Target, an AlpA family transcriptional regulator from Comamonadaceae: MQLHPTARQFDALPDEGLIRLAQLVASPKNPAAPVPISASSLWRMVKAGTFPAPLKLGAKTTCWRVADVRRWLAQQEVA

Starting design, a 79-residue minibinder: PSLSELASRTVALLDRLTQLAPDSEKADDFIANAYYEIWMTWKAYDASKTPKAEKKGAKKVEKLKARVSKVVAKHEAAQ

The site on the target combines helical residues, including L21, A22, A39, S40, L42, W43 and K47, with strand residues such as K56 and T62 and loop residues such as R20, K29 and P54. The starting binder meets it mainly through helix 2. The structures are computed, and each outcome describes the quality of a modelled interface, with nothing measured by experiment.

Each variant is built on and compared with the baseline, the best design up to that point. All changes are in the binder.

## Variant 1

What does P22->A + Y36->D do to the starting design?

Result: The pair is predicted to impair binding. Binder Y36, in helix 2, lies against target P54, K56 and T62, while the binder's loop residue P22 only grazes target K29. The variant cannot be placed reliably. Losing the aromatic ring is the likelier cause, though the changes are not separated here.

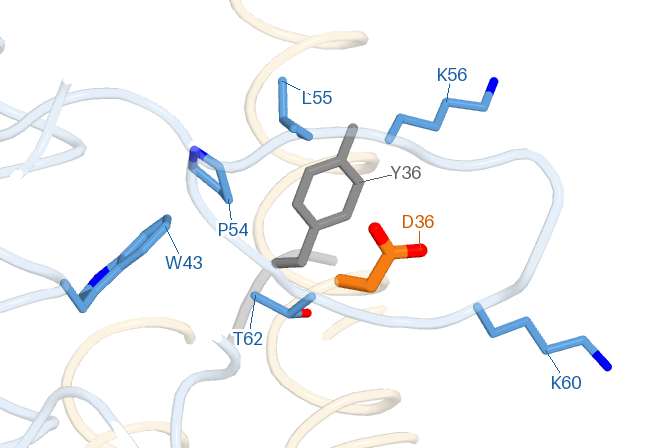
Y36->D beside target P54, K56 and T62, with the old side chain gray, the new one orange and target residues blue. These views use one predicted model apiece and draw its polar contacts as dashes; the discussion ignores those that don't recur across predictions.

## Variant 2

How does D23->E + Y35->E fare?

Result: This variant is predicted to bind far more weakly. In the baseline, binder D23 forms a salt bridge from its loop to target K29, and binder Y35 in helix 2 rests on target A39, S40 and W43. No dependable arrangement emerges afterward. Position 23 keeps its charge, so suspicion falls on replacing a packed ring with a carboxylate.

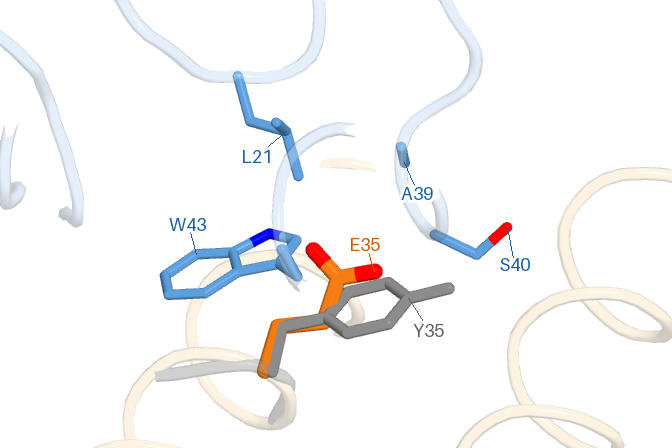
Y35->E, overlaid on the earlier pose, near target A39, S40 and W43.

## Variant 3

What happens with Y35->S alone?

Result: The change is predicted to impair binding. The ring that meets target A39, S40 and W43 is gone, and the binder's placement becomes uncertain. Serine is probably too small and polar to cover this patch.

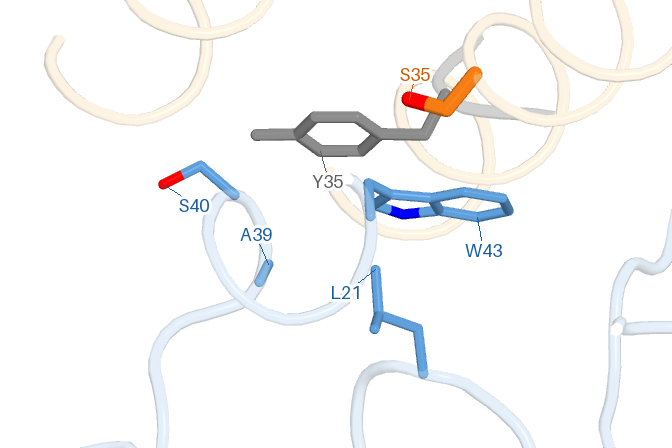
Y35->S with target L21, A39, S40 and W43.

## Variant 4

What follows from D23->Y + Y35->A?

Result: Much weaker binding is predicted. Tyrosine cannot reproduce the salt bridge to target K29, and alanine leaves only a methyl group where a ring meets target W43. With no trustworthy model of the complex, either loss could be responsible.

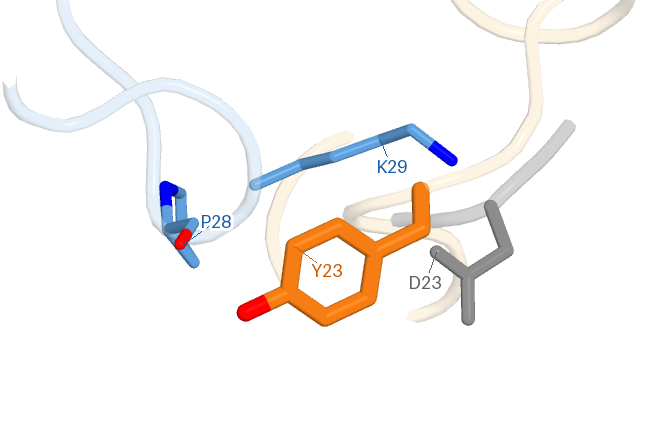
D23->Y, overlaid on the earlier pose, beside target P28 and K29.

## Variant 5

How does the design respond to D29->S + A32->R?

Result: It is predicted to bind far more weakly. In helix 2, binder D29 pairs with target R20, and binder A32 sits against target L21. The variant finds no convincing position. Serine gives up the charge pairing, while arginine may crowd a snug spot and repel target R20.

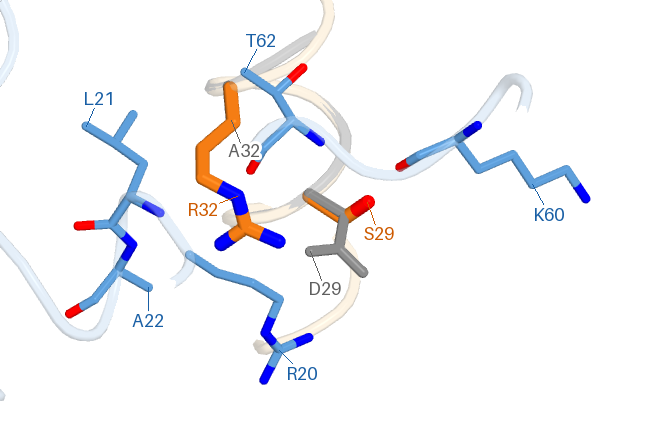
D29->S + A32->R, overlaid on the earlier pose, near target R20, L21 and T62.

## Variant 6

What is the effect of N33->H + W39->I?

Result: These helix 2 changes are predicted to impair binding, so the starting design remains the baseline. Binder N33 hydrogen-bonds to target K56, T62 and the K60 backbone, and binder W39 spans target W43, V46, A53 and P54. The new contacts cannot be established. Histidine may miss the hydrogen-bond geometry, and isoleucine offers less surface than tryptophan.

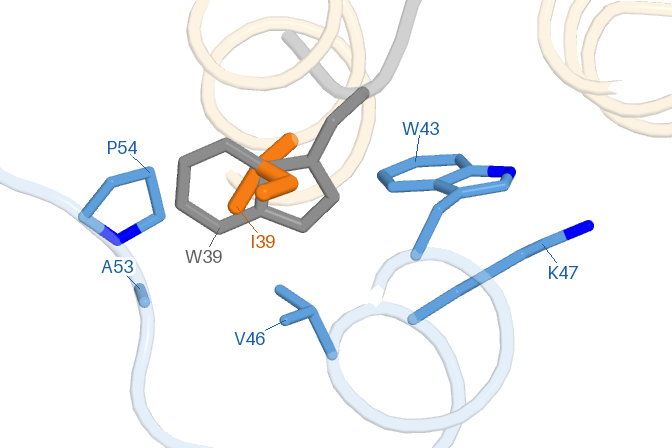
W39->I among target W43, V46, A53 and P54.

## Variant 7

Where does D28->Y + Y35->F lead?

Result: The variant is predicted to bind far more tightly and becomes the baseline. In helix 2, binder D28 touches target A22, whereas its replacement also reaches target L21. Binder F35 keeps the contacts with target A39, S40 and W43, so these do not require the hydroxyl. Binder I31 now meets target L21, and binder E25 gains contact with target A22 and a hydrogen bond to target Q23. Fuller burial of nonpolar surface may explain the gain, but the credit belongs to the pair.

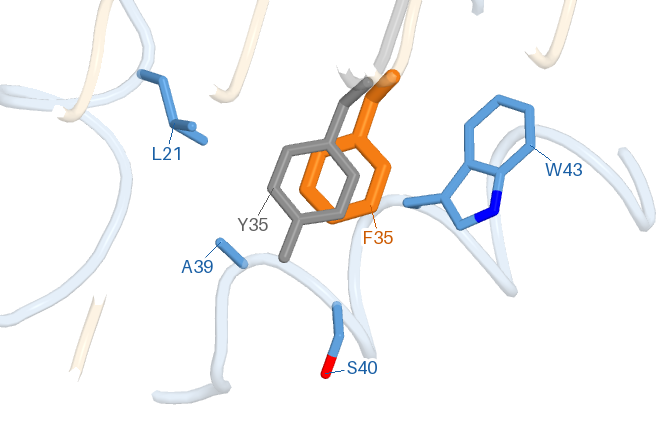
Y35->F beside target L21, A39, S40 and W43.

## Variant 8

What does E5->D + Q19->F do in helix 1?

Result: Predicted binding is essentially unchanged, and neither change is kept. Neither position holds a consistent contact with the target, before or after. Hydrogen bonds from binder E25 to target Q23 and from binder N33 to the target T62 backbone disappear without evident cost.

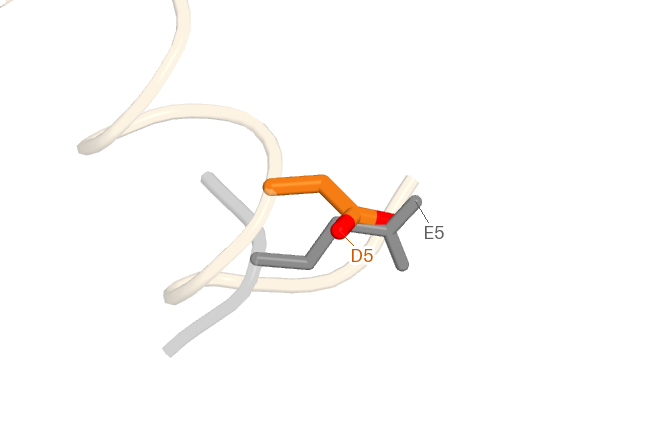
E5->D, with no target residue near enough to draw.

## Variant 9

How does V11->T compare with the baseline?

Result: It is predicted to improve binding and is carried forward. Binder V11 in helix 1 brushes target S40 and W43, and the similarly sized but more polar threonine brushes only S40. Elsewhere, binder Y36 gains target W43 and loses target T62, and binder W39 gains target K47. Binder I38 loses target W43, and binder N33 loses its bond to the target T62 backbone. These mixed shifts do not clearly explain the improvement.

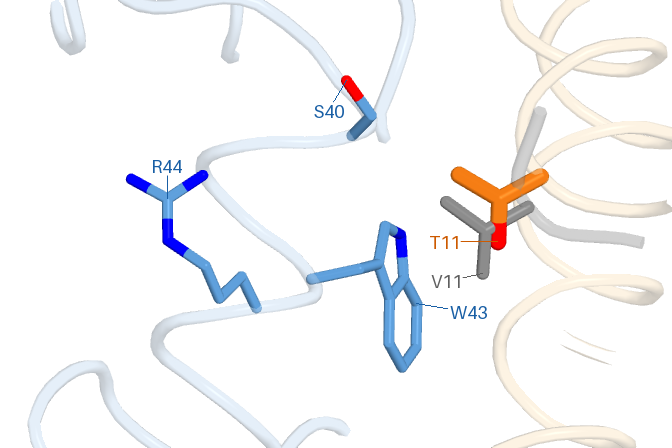
V11->T near target S40, W43 and R44.

## Variant 10

What comes of E25->D + F35->L?

Result: The design is predicted to bind more tightly, and both changes join the baseline. Binder E25 in helix 2 pairs with target R20 and touches target A22, while the shorter aspartate pairs with target K29. Leucine trades the ring's contacts with target A39, S40 and W43 for target L42, suggesting that a branched hydrophobic group also suits this position.

Helix 1 engages too: binder S4 hydrogen-bonds to target K47, binder A7 meets target W43, and the binder T11 backbone bonds to target S40. Binder N33, Y36 and W39 give up packing against target K60, W43 and K47, respectively. Neither change can be credited alone.

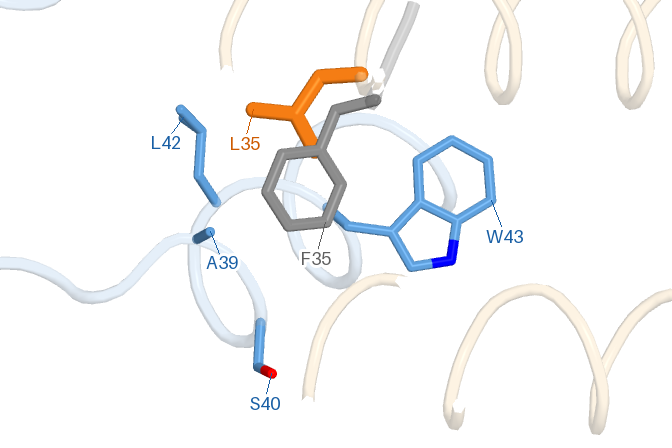
F35->L with target A39, S40, L42 and W43.

## Variant 11

What happens when Y28->D restores the starting residue?

Result: The reversal is predicted to impair binding severely. Binder Y28 covers target L21, A22 and V25. With aspartate, the binder shifts, and this position touches and hydrogen-bonds to target Q9. Binder D25 gains a salt bridge to target R8, while binder D15 and L35 lose their packing against target S40 and L42, respectively. This isolated change suggests that the ring anchors the binder on a nonpolar patch.

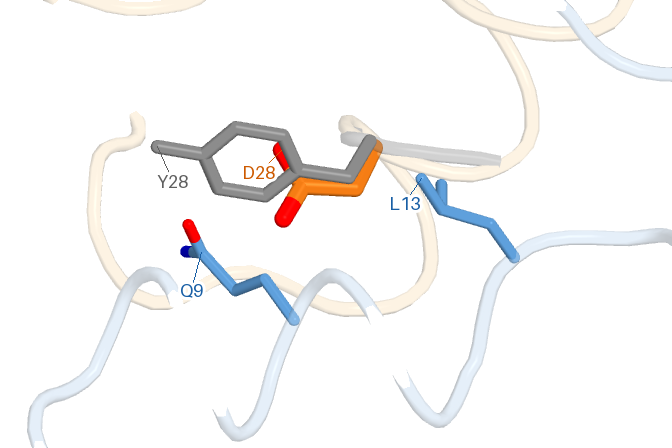
Y28->D near target Q9 and L13, with the old binder overlaid on the new pose.

## Variant 12

How does Y36->K fare?

Result: The variant is predicted to bind much more weakly. Binder Y36 lies across target P54, L55, K56 and T62, and with lysine no reliable complex emerges. Lysine lacks a flat face and may repel target K56. Since aspartate here also accompanies a setback, loss of the ring is a plausible common cause.

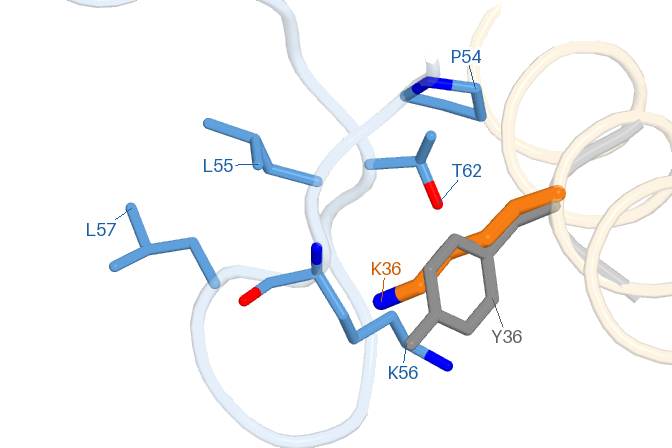
Y36->K, overlaid on the earlier pose, beside target P54, L55, K56 and T62.

## Variant 13

What is the effect of L14->I?

Result: Far weaker binding is predicted. Binder L14 in helix 1 only skims target A39, and isoleucine has no lasting target contact. Binder S4 and the binder T11 backbone lose their hydrogen bonds to target K47 and S40, and binder A7 leaves target W43. Isoleucine branches closer to the backbone, which may disturb how helix 1 is seated.

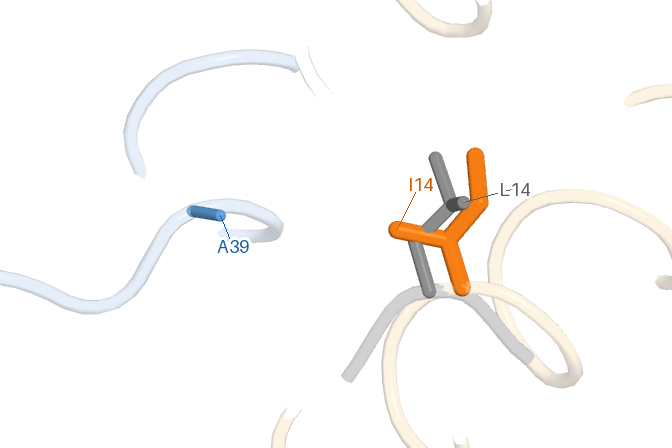
L14->I beside target A39.

## Variant 14

What does P22->A do on its own?

Result: Predicted binding holds level, and the baseline keeps proline. Either residue in this binder loop touches target P28. This points toward Y36->D as the trouble in variant 1, although that comparison uses a different baseline.

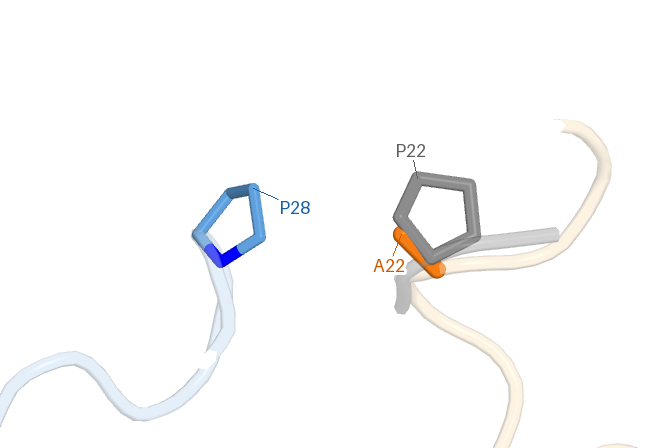
P22->A next to target P28.

## Variant 15

How does the design respond to S4->E + Y28->F?

Result: It is predicted to bind about as tightly, so the baseline stays. At binder position 4, a salt bridge replaces the hydrogen bond to target K47. Binder F28 covers target L21, A22 and V25 just as tyrosine does. The ring seems to matter more than its hydroxyl, though the two changes could offset each other.

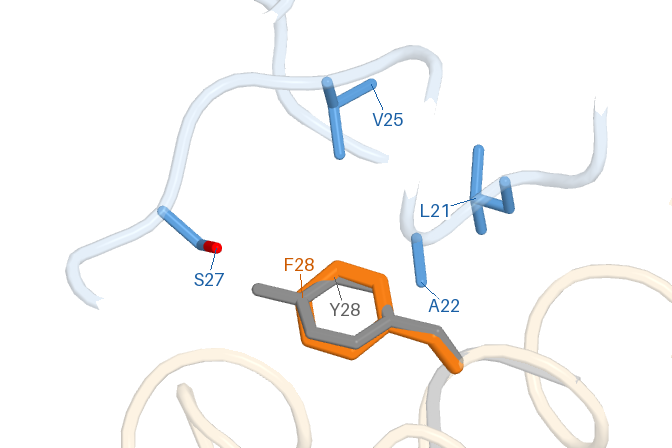
Y28->F with target L21, A22, V25 and S27.

## Variant 16

What follows from Y28->D + S69->E?

Result: The pair is predicted to impair binding greatly and is not kept. The ring over target L21, A22 and V25 is removed, and the binder has no well-defined placement. Binder S69, in helix 3, makes no persistent target contact in the baseline. Variant 11 suggests that Y28->D is enough to account for the loss.

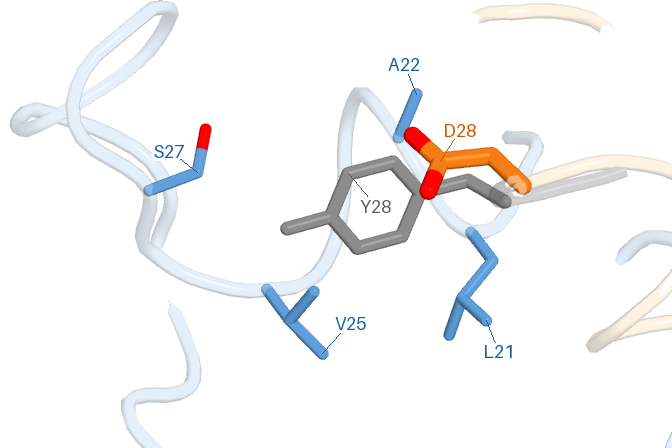
Y28->D, overlaid on the earlier pose, near target L21, A22 and V25.

## The final design

Variant 10 is the best overall and is predicted to bind far more tightly than the start. It carries V11->T + E25->D + D28->Y + Y35->L.

Final sequence: PSLSELASRTTALLDRLTQLAPDSDKAYDFIANALYEIWMTWKAYDASKTPKAEKKGAKKVEKLKARVSKVVAKHEAAQ

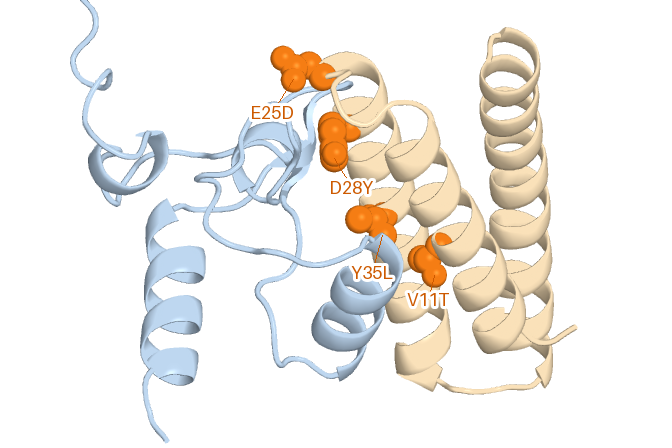
The final complex, with the target pale blue, the binder pale orange and side chains that differ from the start as orange spheres.

## What this target wants

The predictions favor a hydrophobic face on binder helix 2. That means an aromatic ring at position 28 over target L21, A22 and V25, a sizeable nonpolar group such as leucine at 35, and tyrosine at 36 against target P54, L55, K56 and T62. Paired changes give more tentative support for binder W39 against target W43 and V46, and for a small binder residue at 32 beside target L21.

Around this face, the favored model places binder D25 and D29 in salt bridges with target K29 and R20, and binder N33 in hydrogen bonds with target T62 and the K60 backbone. From helix 1, binder T11 and D15 hydrogen-bond to target S40, and binder S4 to target K47, with binder L14 apparently helping to seat that helix.

The predictions argue against charged replacements at binder positions 28, 35 and 36, small side chains at 35, and isoleucine at 14.